# Designing a minibinder for an Imperialibacter Hsp90 activator homologue

A proline sits in a loop beside a stretch of β-sheet, offering its nonpolar ring to an approaching binder. It belongs to the target, an Activator of Hsp90 ATPase homologue 1/2-like C-terminal domain-containing protein from unclassified Imperialibacter. All structures and outcomes here come from computation, with nothing measured in the laboratory.

Target, possibly one domain of the protein: METRDLHHKVILKTGPNQAYEAILDPKKHSDFTDSPAENDGKVGGEHSAFDGYCFGENVELSYGKRIVQTWQADEDGWPEDHFSRVIYEFTAVPGGTLLTFKQLGVPEEVADSIDQGWIDYYWEPLKAYFED

Starting design, a 93-residue minibinder: GEREEELEEFIEELLKNPDFLEEFRKADPEDIENIIELLYMIVEVPEENAEEVVEKLEKAEENFEEDEDEELIREFLKVARKWAKKRVEKAKQ

Predicted complex (target, then binder):
């Protein structure tokens, strides 16, 4: 199966701990996405968002610095036994946080849709969530 | 105003740096927008916090030191750190 890697960079007007918590804390995640999310908050635990549309396992959790998860979406063209890997890194900068994001191994068939989905359903809402 | 002068000085430092310019020429519009946003955020931090800006930029630079995917941000942060250090020096004199 052909795959593609995705890269995004997002500037958030908040501290890295708050940015980290928005991704990992299911209540905060649900708030900015306006959709149900769940997360065990532990390495080896499960995460899901958009009422189970996407899900996986937490692989590495370094508070305020880095989140690594396996990740797949319930999409035609995404095999049920295939997980991508997502990496969130949070770097403090003056005035806020630089979030760098990578998603490794996205099925080519859905890569454009998944890439735009990160922008529309994660980065734009997340920026709005921290604007005030 | 004072912020406009600081912004112009920062932009001049970026334009004089060949390593930054090389990465900037390769950058897509989203990366350019991020650089512009960071530039404003850094300049807008008040002078009384100027030393804190230097500290944060030094730490941020370390996080990207060997990251091949973030060469534009890395080169930007190098220039920003040097600019921020000059800002601290001016405030003392």
């Amino acid at each position: 199966m052909e795959t593609r890697d995705l890269h995004h960079k997002v500037i958030l007007k908040t501290g890295p701990n708050q940015a980290y918590e928005a991704i990992l804390d299911p209540k905060k995640h649900s708030d900015f996405t306006d959709s149900p999310a769940e997360n065990d908050g532990k390495v080896g635990g499960e995460h899901s968002a958009f009422d189970g549309y996407c899900f996986g396992e937490n692989v590495e959790l370094s508070y305020g610095k880095r989140i690594v998860q396996t990740w797949q979406a319930d999409e035609d063209g995404w095999p049920e036994d295939h997980f991508s890997r997502v990496i969130y890194e949070f770097t403090a900068v003056p005035g806020g946080t630089l979030l760098t994001f990578k998603q490794l191994g996205v099925p080519e068939e859905v890569a454009d849709s998944i890439d735009q989905g990160w922008i529309d359903y994660y980065w734009e809402p997340l920026k709005a969530y921290f604007e005030d | 105003g004072e912020r406009e002068e600081e912004l112009e000085e920062f932009i001049e430092e970026l334009l004089k740096n060949p390593d930054f310019l090389e990465e900037f020429r390769k950058a897509d519009p989203e990366d350019i927008e991020n650089i512009i946003e960071l530039l404003y955020m850094i300049v807008e931090v008040p002078e009384e916090n100027a030393e804190e800006v230097v500290e944060k930029l030094e730490k941020a630079e370390e996080n990207f030191e060997e990251d091949e995917d973030e060469e534009l941000i890395r080169e930007f942060l190098k220039v920003a750190r040097k600019w921020a250090k000059k800002r601290v020096e001016k405030a003392k004199q």

That proline, Pro94, meets binder helices 3 and 4. Helix 3 also crosses the target strand bearing Lys9 and Ile11, while helix 4, the following loop and helix 5 reach the target's Thr91, Leu98, Thr100 and Lys102. Each mutant is made from the best design so far and compared with it.

## Helix 4 and the following loop

What does Asn63Glu do? Binder Asn63, in helix 4, rests against target Thr91.

Prediction: The mutation is expected to make little difference and is not kept. Glutamate preserves the contact and adds a hydrogen bond to Thr91, which may be worth little where water can serve equally well.

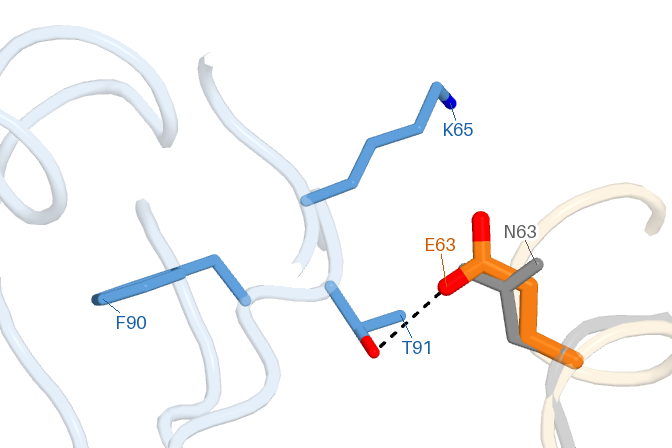
Asn63Glu near target Lys65, Phe90 and Thr91, with the old side chain gray, the new one orange and target residues blue. Dashes in these pictures mark polar contacts in a single prediction; only those that persist from model to model count as bonds in the text.

How does Asp69Trp fare? Asp69, in the binder loop, lies against target Lys102 and forms a salt bridge with it.

Prediction: This is expected to hurt greatly. Tryptophan touches target Thr100 instead. Binder Val45 reaches Pro94, but Glu37 loses its salt bridge to target Lys127. A bulky, uncharged ring probably cannot replace the pairing with Lys102 and may disturb the wider fit.

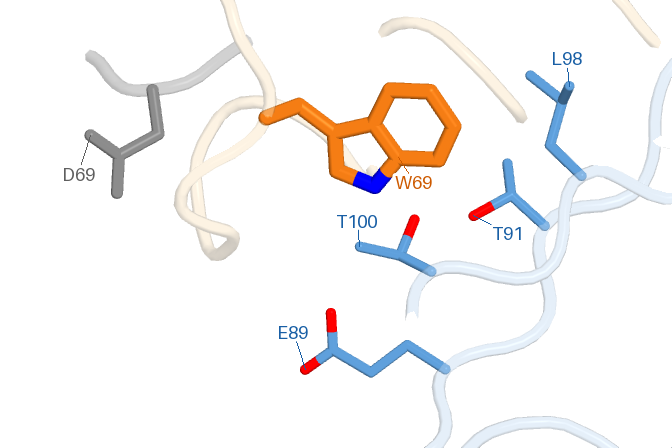
Asp69Trp near target Glu89, Thr91, Leu98 and Thr100, with the old binder overlaid on the new pose.

What follows from Val54Ile with Glu62Arg? Neither helix 4 residue keeps steady contact with the target.

Prediction: The pair is expected to hurt badly, and the binder can no longer be placed reliably. Contacts do not explain this. Extra bulk at 54 or reversed charge at 62 might unsettle the binder itself.

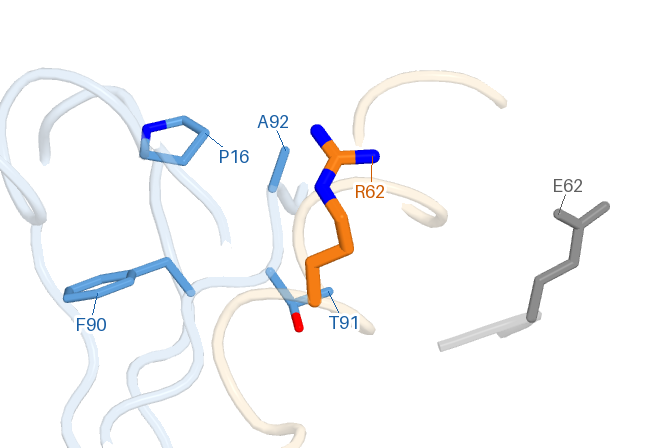
Glu62Arg near target Pro16, Phe90, Thr91 and Ala92, with the mutant overlaid on the earlier pose.

What about Leu57Lys? Leu57 is among the helix 4 side chains surrounding target Pro94.

Prediction: Lysine is expected to hurt severely, leaving no trustworthy model of the complex. A proline ring offers no partner for a charge, so burying lysine beside it is probably costly.

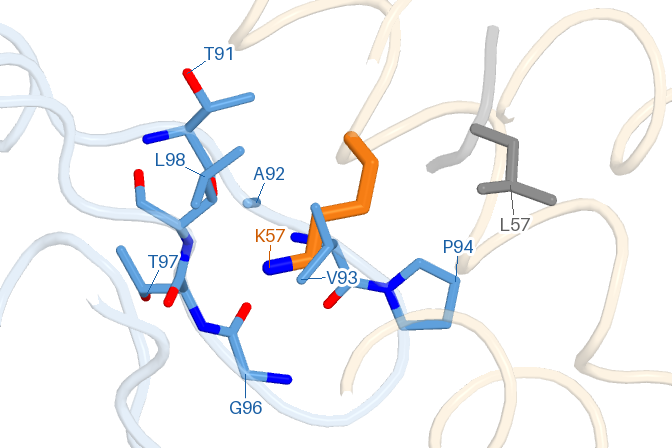
Leu57Lys beside the target segment from Thr91 to Leu98, including Pro94, overlaid on the earlier pose.

## Helix 3 and the Ile11 strand

What happens with Leu38Tyr? Binder Leu38 nestles against target Ile11 and Val93.

Prediction: The mutation is expected to hurt a great deal, and no dependable binding arrangement emerges. Tyrosine's rigid ring and polar hydroxyl may fit poorly in a nonpolar space that accommodates leucine.

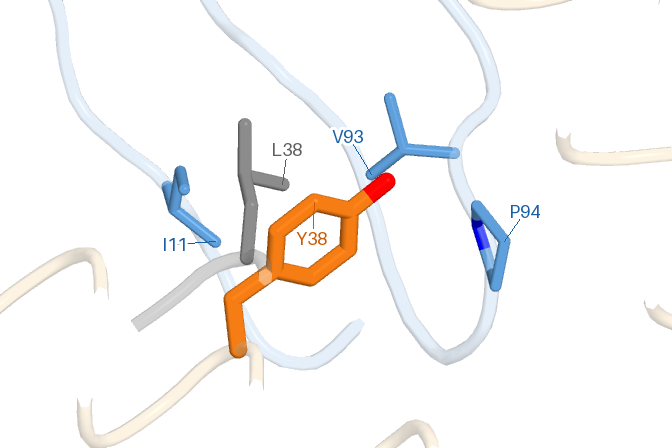
Leu38Tyr with target Ile11, Val93 and Pro94.

What is the effect of Glu37Gln? Binder Glu37 leans on target Ile11 and forms a salt bridge with Lys127.

Prediction: Binding is expected to stay about the same, so the starting design remains the best so far. Glutamine gives up the salt bridge but still touches Ile11, suggesting that the charge is dispensable when the side chain keeps its length.

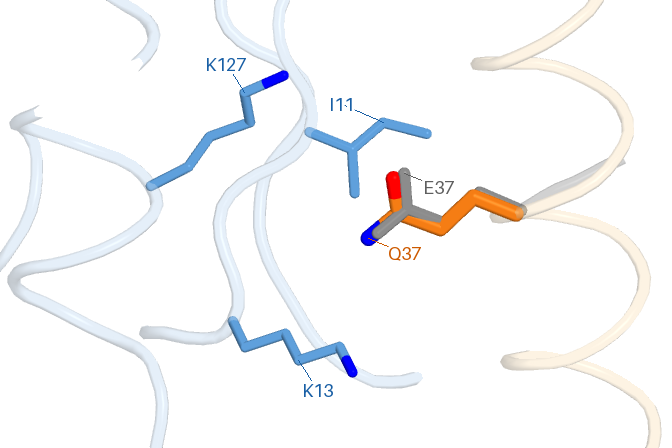
Glu37Gln near target Ile11, Lys13 and Lys127.

How do Asn34Ile and Ile42Glu fare together? Binder Asn34 hydrogen-bonds to the backbone of target Lys9 and touches Ile11, while Ile42 contacts Pro94.

Prediction: Together they are expected to hurt badly, with the binder's position left uncertain. Isoleucine cannot make the side-chain hydrogen bond, and glutamate brings a charge to the proline. Either could be responsible.

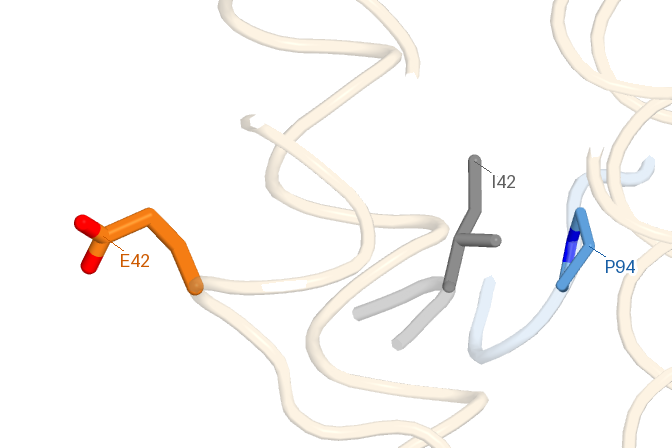
Ile42Glu beside target Pro94, with the mutant overlaid on the earlier pose.

What comes of Asp31Phe plus Glu37Asp? Binder Asp31 pairs with target Lys9, and Glu37 contacts Ile11 and Lys127.

Prediction: This combination is expected to hurt heavily and yields no reliable complex. Phenylalanine cannot form the salt bridge to Lys9, and the shorter aspartate may fall short of Ile11. Their effects cannot be separated.

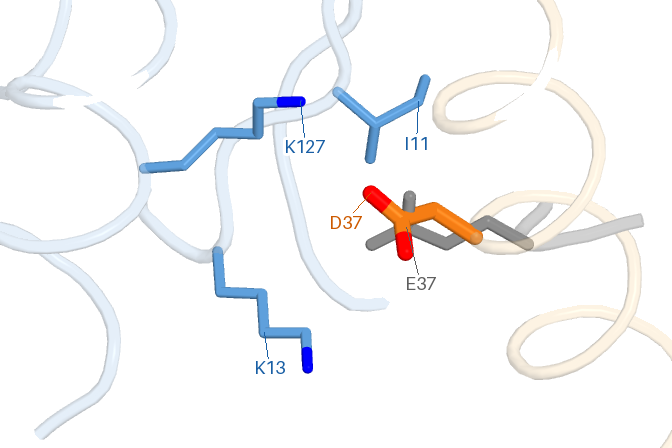
Glu37Asp near target Ile11, Lys13 and Lys127.

And Asn34Phe? It replaces the binder asparagine that touches target Ile11 and hydrogen-bonds to the Lys9 backbone.

Prediction: Phenylalanine is expected to help, and this mutant becomes the best design so far. The ring lies across target Lys9, Val10, Ile11 and Leu98. Binder Met41 gains contact with Gly96 and Val45 with Pro94, while Leu38 leaves Val93. Covering this largely nonpolar patch apparently outweighs the lost hydrogen bond. That bond's loss alone is therefore unlikely to explain the result of Asn34Ile with Ile42Glu.

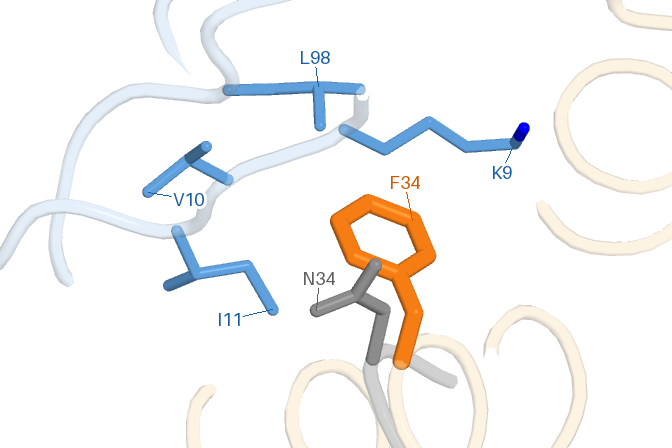
Asn34Phe with target Lys9, Val10, Ile11 and Leu98.

## Around Thr91

With Phe34 in place, what does Ala60Thr do? Ala60, in binder helix 4, only grazes target Thr91, Ala92 and Val93.

Prediction: The change is expected to hurt greatly. Threonine does press against Thr91 and Val93 and hydrogen-bond to the Ala92 backbone, and binder Leu38 and Met41 reach Val93. However, Asn63 loses a hydrogen bond to Thr91, and Asp69 no longer lies against Lys102. The branched side chain may act as a wedge, and it also suits a helix less well than alanine.

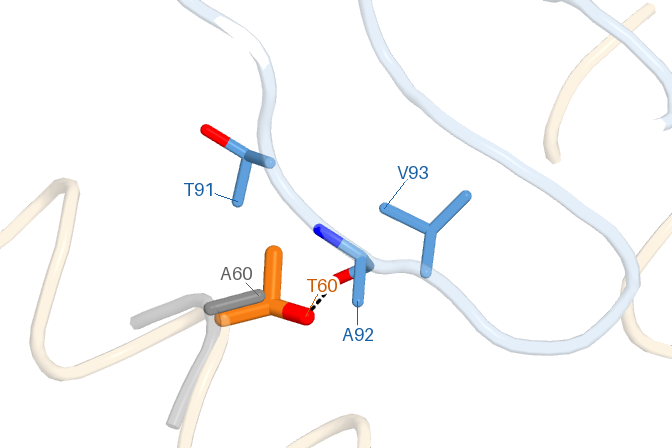
Ala60Thr beside target Thr91, Ala92 and Val93.

What about Pro46Ala with Asn63Val? Pro46, in binder helix 3, has no lasting target contact. Asn63 now both touches and hydrogen-bonds to target Thr91.

Prediction: The pair is expected to help, and both mutations join Phe34 in the best design so far. Val63 touches Thr91 without a hydrogen bond, and Ala46 stays clear of the target. Binder Glu30 gains a hydrogen bond to target His8, while Met41 leaves Gly96. Valine may suit threonine's methyl group, or alanine may ease the helix, but neither mutation can be credited alone.

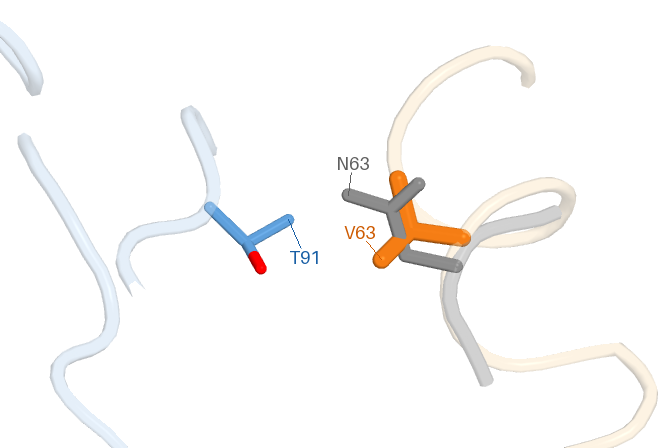
Asn63Val against target Thr91.

## Helix 5 and the rim of the site

How does the design respond to Glu30Asn and Ile73Tyr? Binder Glu30 hydrogen-bonds to target His8, and Ile73, in helix 5, contacts Lys9 and Leu98.

Prediction: These mutations are expected to hurt severely. Asn30 holds no steady contact, Tyr73 keeps Lys9 but not Leu98, and binder Phe64 and Glu70 both lose Thr100. Tyrosine may be too bulky here, though the change at 30 could contribute.

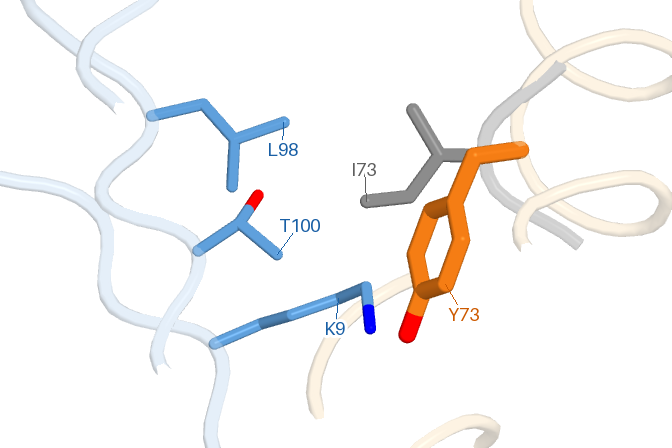
Ile73Tyr near target Lys9, Leu98 and Thr100.

What does Glu44Lys change? Glu44, in binder helix 3, makes no consistent contact with the target.

Prediction: The charge reversal is expected to be roughly neutral and is not carried forward. Lysine finds no steady partner either, probably because this position faces solvent.

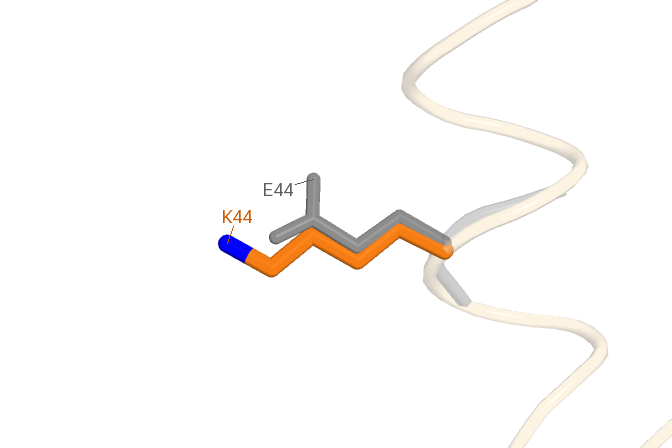
Glu44Lys, with no target residue close enough to be drawn.

## The Pro94 loop and neighboring strands

What results from Ile42Val with Lys56Phe? Binder Ile42 touches target Pro94, and Lys56 lies along Val93 and Pro94.

Prediction: The pair is expected to hurt badly. Phe56 keeps the lysine's contacts, but Val42 loses Pro94 and the binder shifts. Val53 and Leu57 also leave Pro94, and Met41 leaves Gly95. New contacts, from Glu30 to target Ile119 and from Phe64 and Glu70 to Lys9, apparently cannot compensate. Trimming one side of the proline's pocket while enlarging another may dislodge it.

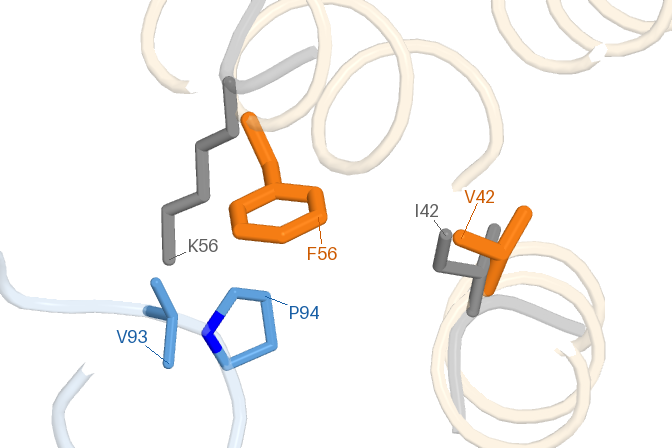
Lys56Phe and Ile42Val around target Val93 and Pro94, with the old binder overlaid on the new pose.

How about Leu38Gln and Val53Met? Binder Leu38 contacts target Ile11, and Val53 contacts Pro94.

Prediction: Here the changes are expected to hurt greatly, with no convincing placement of the binder. Glutamine puts a polar amide against a nonpolar surface, and the longer methionine may crowd the proline. Either or both could matter.

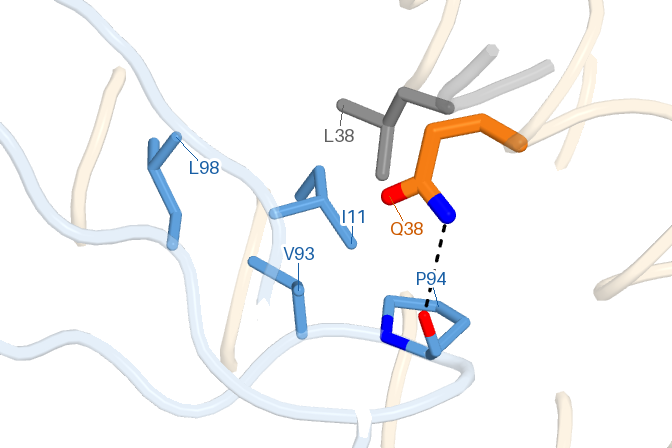
Leu38Gln near target Ile11, Val93, Pro94 and Leu98.

What do Glu37Asn and Ile73Val do together? Binder Glu37 contacts target Ile11 and Lys127, while Ile73 contacts Lys9 and Leu98.

Prediction: They are expected to hurt, though less drastically. Asn37 loses the salt bridge and only brushes Ile11, and Val73 reaches Lys9 but not Leu98. Since glutamine was tolerated at 37, reduced nonpolar contact at one or both positions is a likelier cause than lost charge.

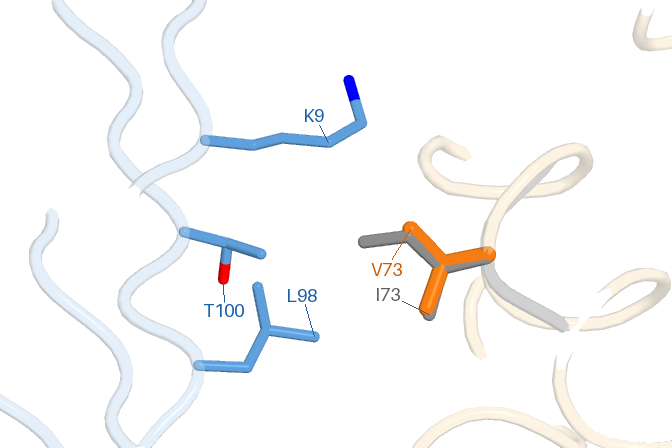
Ile73Val near target Lys9, Leu98 and Thr100.

What is the effect of Glu30Ser with Lys56Ala? Binder Glu30 hydrogen-bonds to target His8, and Lys56 touches Val93 and Pro94.

Prediction: Little change is expected, and the mutations are not kept. Ser30 loses the hydrogen bond, and Ala56 touches only Pro94. Neither long side chain seems essential, which casts more suspicion on Ile73Tyr in its earlier pairing with Glu30Asn.

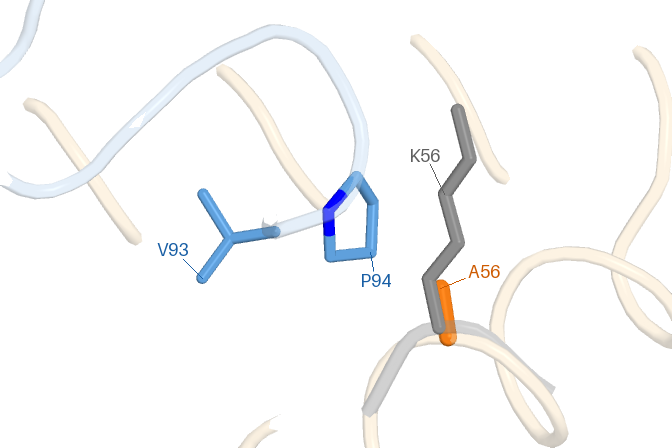
Lys56Ala beside target Val93 and Pro94.

## The resulting complex

The best design overall carries Asn34Phe, Pro46Ala and Asn63Val. Its interface is modelled with confidence, and it is predicted to bind better than the starting design.

Final design: GEREEELEEFIEELLKNPDFLEEFRKADPEDIEFIIELLYMIVEVAEENAEEVVEKLEKAEEVFEEDEDEELIREFLKVARKWAKKRVEKAKQ

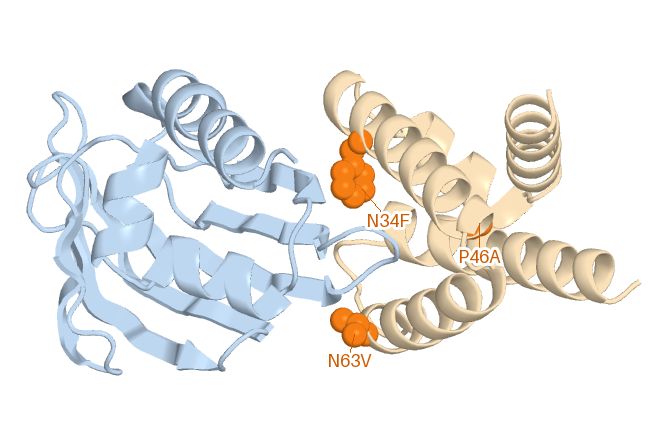
The final complex, with the target pale blue, the binder pale orange and side chains that differ from the start as orange spheres.

## What this target wants from a binder

The predictions favor a close, nonpolar fit around target Pro94, supplied by binder Ile42, Val45, Val53 and Leu57. On the neighboring strands they favor phenylalanine at 34, covering target Lys9 through Ile11 and Leu98, and leucine at 38 against Ile11. Binder Met41 and Phe64 extend this surface but were never varied.

Size appears to matter as much as polarity. Position 60 does better with alanine than threonine. Evidence from paired mutations points to isoleucine at 73, reaching target Leu98, and to a side chain as long as glutamate or glutamine at 37. Valine at 63 and alanine at 46 are favored as a pair.

At the edges, the predictions support keeping binder Asp69 opposite target Lys102 and, less certainly, Asp31 opposite Lys9. The salt bridge to Lys127 and hydrogen bond to His8 look optional, and positions 30, 44 and 56 accept some change.

The predictions argue against charge at 57, bulky rings at 38 or 69, and reshaping the pocket around Pro94. They also warn against assuming that an extra hydrogen bond will help, or that residues without target contacts, such as 54 and 62, can be changed freely.